Biochemist: The target is a transcriptional regulator from Actinomycetota: MSTPLYQLKAEFFKTLGHPARIRVLELLSEREHAVAEMLPEVGIEPAHLSQQLAVLRRANLVVSRKEGSTVYYSLTSPQVAELLRVARGILSGVLAGQAELLADLRAGQSEPGTEGA

The starting antibody Fv, numbered sequentially along each chain, is: VH: EVQLVQSGAEVKKPGESLKISCKGSGYDITHYWIGWVRQMPGKGLEWMGMILPQISQTYYSEKFKVQVTISADKSISTAYLQWSSLKASDTAMYYCARSNHRKSHALDYWGQGTLVTVSS VL: DIVMTQTPLSLSVTPGQPASISCRSSQSLVGLTGTNLLHWYLQKPGQSPQLLIYEASNRASGVPDRFSGSGSGTDFTLKISRVEAEDVGVYYCMQSLQTPVTFGQGTKVEIK

A model of the two together, with the target as the first chain:
């Protein structure tokens, strides 16, 4: 009956594992947004954004509120923003290492058979 | 005309419990995070934690996490800060403030403060 | 925790003269979409704090245009172009990038 925590973590990361959902969460990390404000920043069709927001709502990662005819979204957990910042840090380190390796290869310093002396 | 009105000053002895209140009006309190900020006599501002009443979600500064409880009653638009056992070191001014998620969680409206004095 | 460091801690200003307060953070306050998550407050004597500037440079409603904020990343400045008697009090910077939310130590502004 109860689901092990590592399986719940896997479903959580699957929920985050979509470019549009990541971008929505990034926008919401700093402030709430109206759906119309998110559209140009996410760059997908309105129906697709609606579907992605519904996924995030069902996962309890966002809440909505209505003010007049406008629907706003905000994060339920500031720790989601913290997680995304950590992920950026990890990726930045990985990408920096790859850029350094590529630069070494282009300079010929990493060529097979190059005499290091 | 957003207003946050806090309960009155309290004089307590060490070991007593206390629950102070922050009532919001002029807006829907359930949609905004409400933060609690401590100011010890002659000192600066310390963020204690916050609550989103819509979903009863709370976050605490680690310093205060086991010392206080933050709660809300949506039906009367009121947030609470609560101690189960006060210490003399809890003597301070306590503010509630609205976190405005349209302004990157700036604290845009503040209550008038509740002075809590704990002395033997 | 993000440490916020204000300088100076005290400032005595002749009325009508400018004032400048610095706030430095222990890490960048730039959020995931590029906004600086730094805010400024004034606590006048005997009063609650009031929001002056949000997101580093936006004046809150009702704040006179003699107040301005600038800076990015880790270094931020609040300027008062002409200090008036009603500007006396303690100024605080605050970061909202991550929990716990943290304030600078405060800068007390007095009139000479």
């Amino acid at each position: 009956m109860s689901t092990p925590l590592y399986q719940l973590k896997a479903e959580f990361f699957k929920t985050l594992g979509h470019p549009a959902r990541i971008r929505v969460l990034e926008l919401l990390s700093e402030r709430e947004h109206a759906v119309a404000e998110m559209l140009p920043e996410v760059g997908i069709e309105p129906a697709h954004l609606s579907q992605q927001l519904a996924v995030l709502r069902r996962a309890n990662l966002v809440v909505s509120r209505k003010e007049g005819s406008t629907v706003y979204y905000s994060l339920t957990s500031p720790q989601v923003a913290e997680l995304l910042r950590v992920a950026r840090g990890i990726l930045s380190g990985v990408l920096a290492g790859q850029a350094e390796l590529l630069a070494d290869l282009r300079a010929g310093q990493s060529e097979p058979g190059t005499e290091g002396a | 005309e957003v207003q946050l009105v806090q309960s009155g000053a309290e004089v307590k002895k060490p070991g007593e419990s206390l629950k102070i209140s922050c009532k919001g009006s002029g807006y829907d309190i359930t949609h905004y995070w409400i933060g609690w900020v401590r100011q010890m006599p002659g000192k600066g501002l310390e963020w204690m934690g916050m609550i989103l009443p819509q979903i009863s979600q709370t976050y605490y500064s680690e310093k205060f996490k086991v010392q206080v409880t933050i709660s809300a009653d949506k039906s009367i638009s009121t947030a609470y800060l609560q101690w189960s056992s006060l210490k003399a070191s809890d003597t301070a001014m306590y503010y509630c403030a609205r976190s405005n998620h349209r302004k990157s969680h700036a604290l845009d409206y503040w209550g008038q403060g509740t002075l809590v004095t704990v002395s033997s | 925790d993000i440490v916020m460091t204000q300088t100076p801690l005290s400032l005595s200003v002749t009325p009508g003269q400018p004032a400048s307060i610095s706030c430095r953070s222990s890490q960048s306050l730039v959020g995931l979409t590029g906004t600086n998550l730094l805010h400024w407050y004034l606590q006048k004597p005997g009063q609650s704090p009031q929001l002056l500037i949000y997101e580093a440079s936006n004046r809150a409603s009702g704040v006179p245009d003699r107040f301005s904020g600038s800076g990015s990343g880790t270094d931020f400045t609040l300027k008062i172009s002409r200090v008036e008697a009603e500007d006396v009090g303690v100024y605080y910077c605050m970061q909202s990038l991550q929990t716990p939310v943290t304030f600078g130590q405060g800068t007390k502004v007095e009139i000479k």

Structural biologist: All structures and effects on binding here are computed, not measured, and reflect how a prediction model judges the interface.

Biochemist: What does heavy His31Asn do?

Structural biologist: It is predicted to be harmless. Either side chain rests against target Arg65, and the starting design remains our reference.

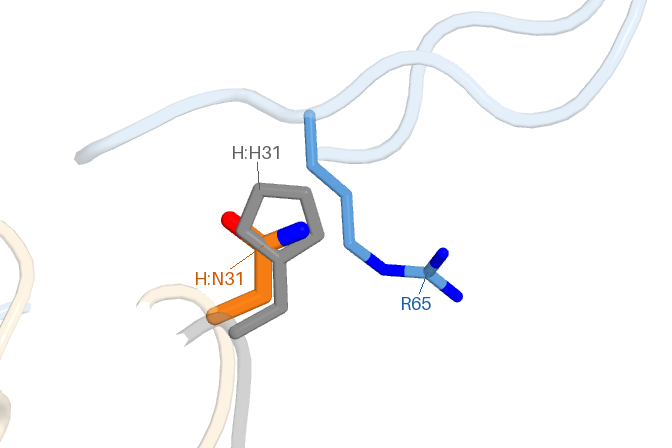
Heavy His31Asn beside target Arg65, with the old side chain gray, the new one orange and target residues blue. Only one of the repeated predictions is pictured each time, with dashes for its possible hydrogen bonds; the text goes by what most predictions agree on, which may be fewer bonds.

Biochemist: And heavy Gln57Asn?

Structural biologist: The modelled interaction gets stronger, making this the reference. Glutamine only grazes target Thr76, whereas asparagine hydrogen-bonds to its backbone, probably because the shorter side chain positions the amide better. Heavy Trp33 also gains contact with target Pro78.

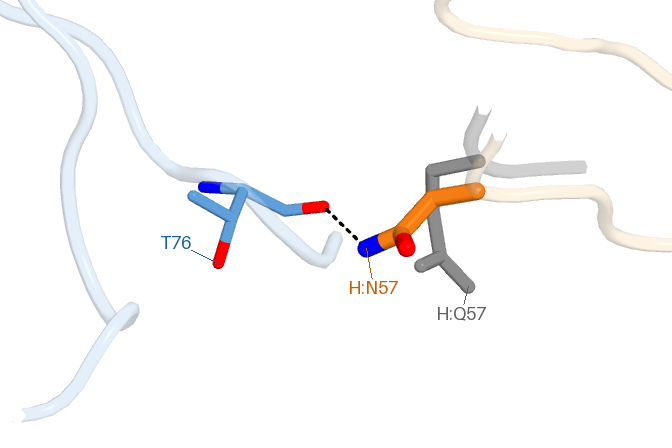
Heavy Gln57Asn with target Thr76.

Biochemist: What about heavy Asn57Leu + light Leu32Asp?

Structural biologist: The calculation strongly disfavors the pair and finds no reliable pose. Leucine cannot make asparagine's side-chain bond to target Thr76, and aspartate would bring negative charge near target Glu26 and Leu84. Either replacement could be responsible.

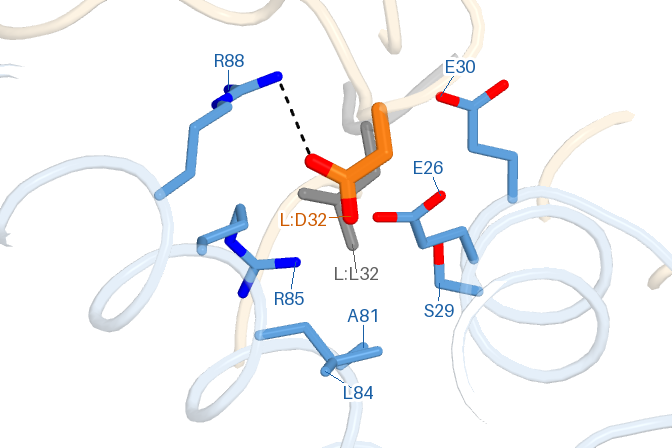
Light Leu32Asp with target Glu26, Glu30, Leu84, Arg85 and Arg88.

Biochemist: How does heavy His31Asn + light Gln98Leu fare?

Structural biologist: It is predicted to bind more weakly, although the positions still touch target Arg65 and Glu82, respectively. Since the heavy replacement alone is neutral in the starting design, suspicion falls on leucine, which may suit a charged neighbor less than glutamine does.

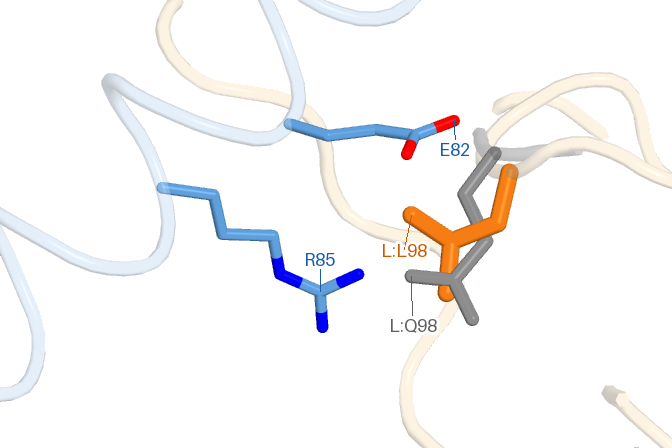
Light Gln98Leu with target Glu82 and Arg85.

Biochemist: What happens with heavy Gln54Trp?

Structural biologist: That is expected to hurt. Both residues lie against target Val63, so the contacts offer no clear explanation.

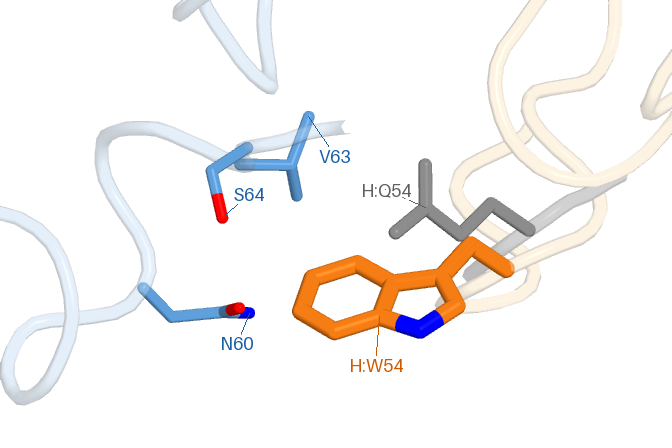
Heavy Gln54Trp with target Asn60, Val63 and Ser64.

Biochemist: And heavy Tyr59Phe + light Thr33Asn?

Structural biologist: This design is predicted to bind more tightly and becomes the reference. Phenylalanine gives up a hydrogen bond to target Ser77 but still covers Ser77, Pro78 and Gln79. Asparagine trades contact with target Leu27 and a side-chain bond to Glu30 for a bond to the Glu26 backbone, while its own backbone still bonds to Glu30. Neither replacement can be credited separately.

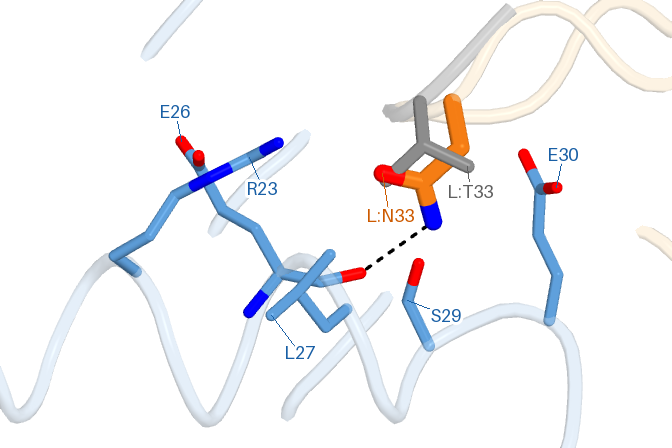
Light Thr33Asn with target Arg23, Glu26, Leu27 and Glu30.

Biochemist: What does light Leu32Arg do?

Structural biologist: The modelled interaction gets much weaker, with no dependable pose. Leucine nestles among target Glu26, Leu84, Arg85 and Arg88, its backbone bonding to Glu30 and Arg88. A long, positive side chain probably fits poorly beside those arginines.

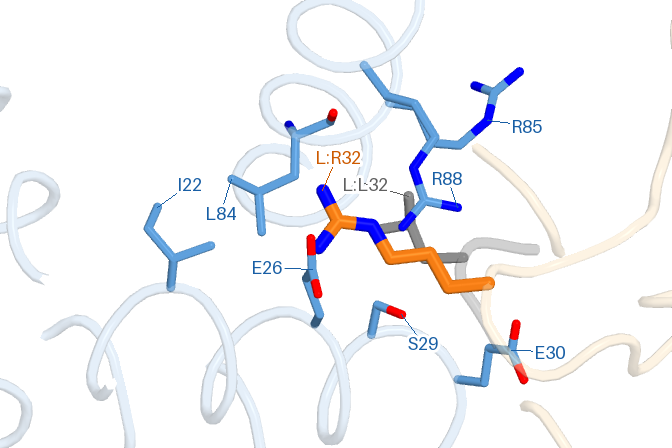
Light Leu32Arg laid onto the earlier design's pose, with target Glu26, Leu84, Arg85 and Arg88.

Biochemist: How about heavy His31Gln?

Structural biologist: Predicted binding is essentially unchanged, so the reference stays. Glutamine touches target Arg65, as histidine and asparagine do. New backbone bonds from light Gly34 and Thr35 to target Glu30 bring no evident benefit.

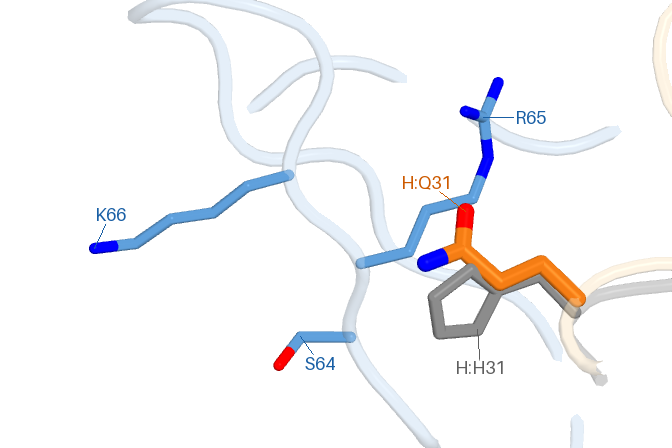
Heavy His31Gln with target Ser64, Arg65 and Lys66.

Biochemist: And heavy Asn57Gly + heavy Ser104Gly?

Structural biologist: Together they are predicted to be very harmful. Asparagine and serine hydrogen-bond to the target backbone at Thr76 and Glu30, respectively, and the glycines lose both bonds. This design alone cannot tell us which loss matters.

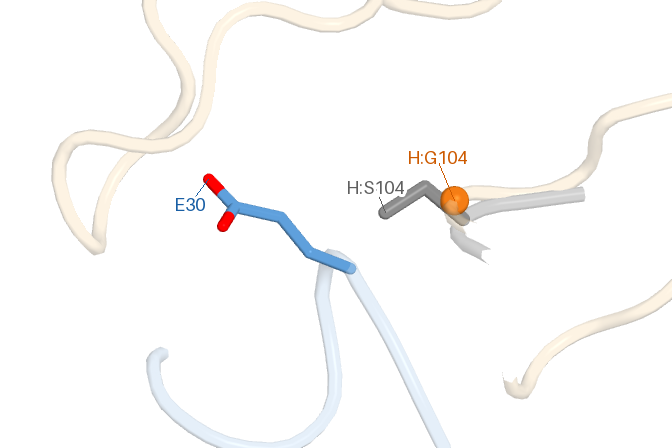
Heavy Ser104Gly with target Glu30.

Biochemist: What about heavy Asn57Tyr?

Structural biologist: It is strongly disfavored by the calculation, and no trustworthy pose emerges. The bulky ring presumably cannot reproduce asparagine's short reach to the backbone of target Thr76.

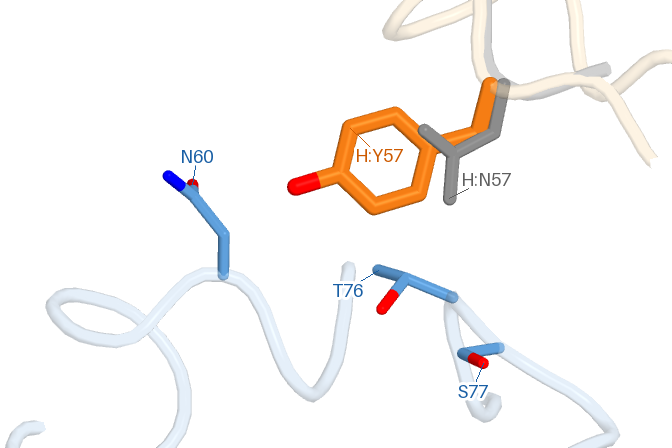
Heavy Asn57Tyr with target Asn60, Thr76 and Ser77.

Biochemist: And heavy Asn57Gly by itself?

Structural biologist: It is predicted to bind far more weakly. The bond to target Thr76 disappears, and glycine keeps no stable contact. This replacement could account for the double glycine result, leaving the cost of heavy Ser104Gly unknown.

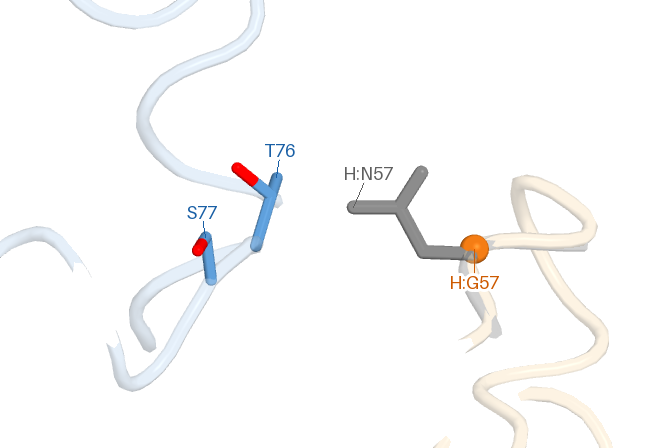
Heavy Asn57Gly with target Thr76 and Ser77.

Biochemist: How does heavy Tyr32Arg fare?

Structural biologist: It is expected to help, and the design becomes the reference. The local contacts don't explain why: tyrosine merely brushes target Arg65, and arginine puts a like charge near it. The benefit may be indirect, as heavy Arg102 gains a bond to the backbone of target Glu32, light Asn33 meets target Leu27, and the light Gly34 backbone bonds to target Glu30.

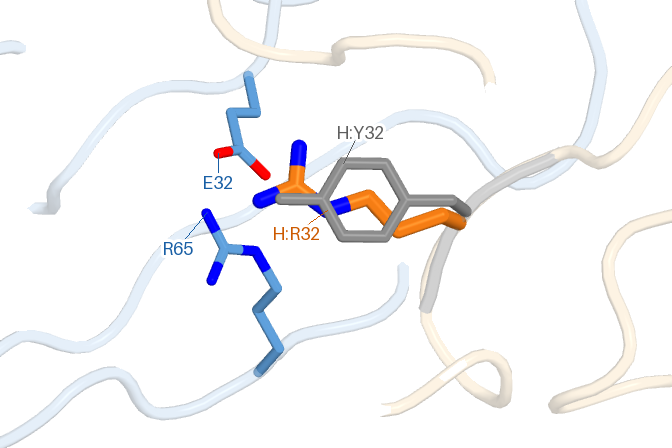
Heavy Tyr32Arg with target Glu32 and Arg65.

Biochemist: What happens with heavy Phe59Tyr + light Leu97Val?

Structural biologist: The modelled interaction holds about level, so neither is carried forward. Tyrosine regains its bond to target Ser77, while valine still touches target Arg85 but loses leucine's backbone bond to it. The effects may be small, or may cancel.

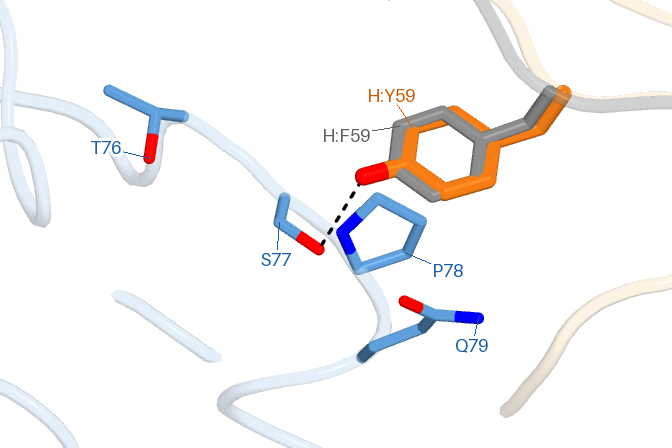
Heavy Phe59Tyr with target Ser77, Pro78 and Gln79.

Biochemist: And heavy Arg102Glu?

Structural biologist: That is expected to hurt badly. Arginine forms a salt bridge with target Glu37, bonds to the Glu32 backbone and lies against Glu32 and Tyr72. Of these, glutamate retains only the packing against Glu32, where the like charges probably repel.

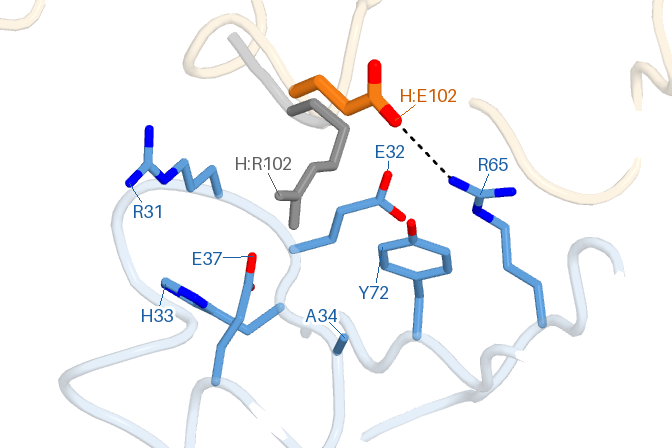
Heavy Arg102Glu with target Arg31, Glu32, Glu37 and Tyr72.

Biochemist: What does heavy His101Tyr do?

Structural biologist: It is predicted to be harmful. Tyrosine preserves the packing and backbone pairing with target Glu32 and adds contact with Ser74. However, light Asn33 loses target Leu27 and light Gly34 loses its bond to target Glu30, suggesting that the larger ring shifts the fit elsewhere.

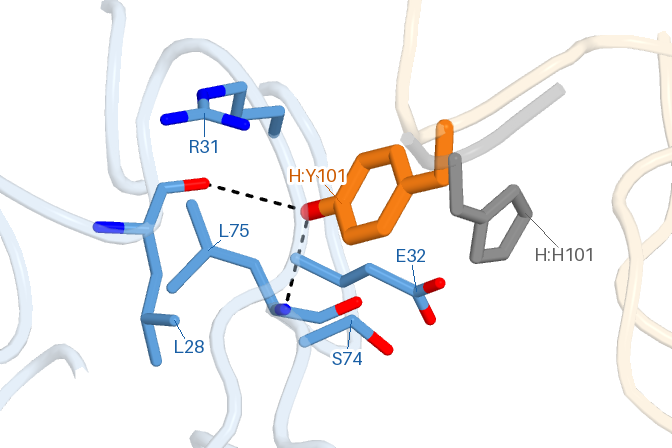
Heavy His101Tyr with target Glu32 and Ser74.

Biochemist: How about heavy Ser104Gln?

Structural biologist: The modelled interaction gets far weaker. Glutamine leans on target Glu30 and Arg31 but loses serine's bond to the Glu30 backbone. Heavy Arg102 also leaves target Tyr72, light Asn33 leaves target Leu27, and light Leu32 loses its bond to target Arg88. Glutamine is probably too long here.

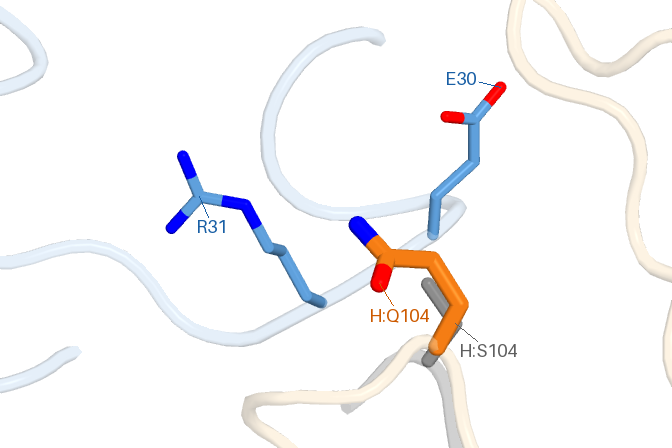
Heavy Ser104Gln with target Glu30 and Arg31.

Biochemist: Which design comes out best overall?

Structural biologist: The one carrying heavy Tyr32Arg + heavy Gln57Asn + heavy Tyr59Phe + light Thr33Asn. It is predicted to bind far more tightly than the start, though confidence in its interface is moderate. Its sequence is: VH: EVQLVQSGAEVKKPGESLKISCKGSGYDITHRWIGWVRQMPGKGLEWMGMILPQISNTFYSEKFKVQVTISADKSISTAYLQWSSLKASDTAMYYCARSNHRKSHALDYWGQGTLVTVSS VL: DIVMTQTPLSLSVTPGQPASISCRSSQSLVGLNGTNLLHWYLQKPGQSPQLLIYEASNRASGVPDRFSGSGSGTDFTLKISRVEAEDVGVYYCMQSLQTPVTFGQGTKVEIK

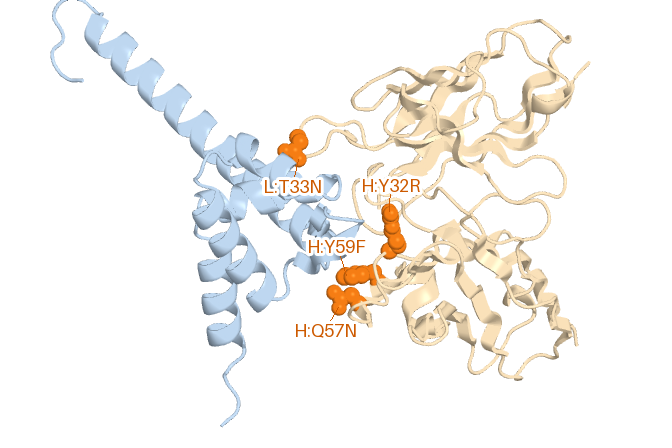
The whole final complex, with the target pale blue, the binder pale orange and side chains that differ from the start as orange spheres.

Biochemist: So what does this target want from a binder?

Structural biologist: The predictions favor short polar side chains that reach its backbone: heavy Asn57 at target Thr76, and heavy Ser104 at target Glu30. They also favor positive heavy Arg102 near target Glu32 and Glu37, compact heavy His101 alongside, and nonpolar light Leu32 against target Leu84, its loop hydrogen-bonding to target Glu30.

Heavy position 59 covers target Pro78 with either aromatic ring tried, and heavy position 31 tolerates histidine, asparagine or glutamine. Heavy Arg32 is favored for uncertain reasons, and light Asn33 has support only as part of a pair.

The calculations argue against extra bulk at heavy positions 54, 57, 101 and 104, glycine at heavy 57, negative charge at heavy 102 and arginine at light 32. With less certainty, they also discourage aspartate at light 32 and leucine at light 98.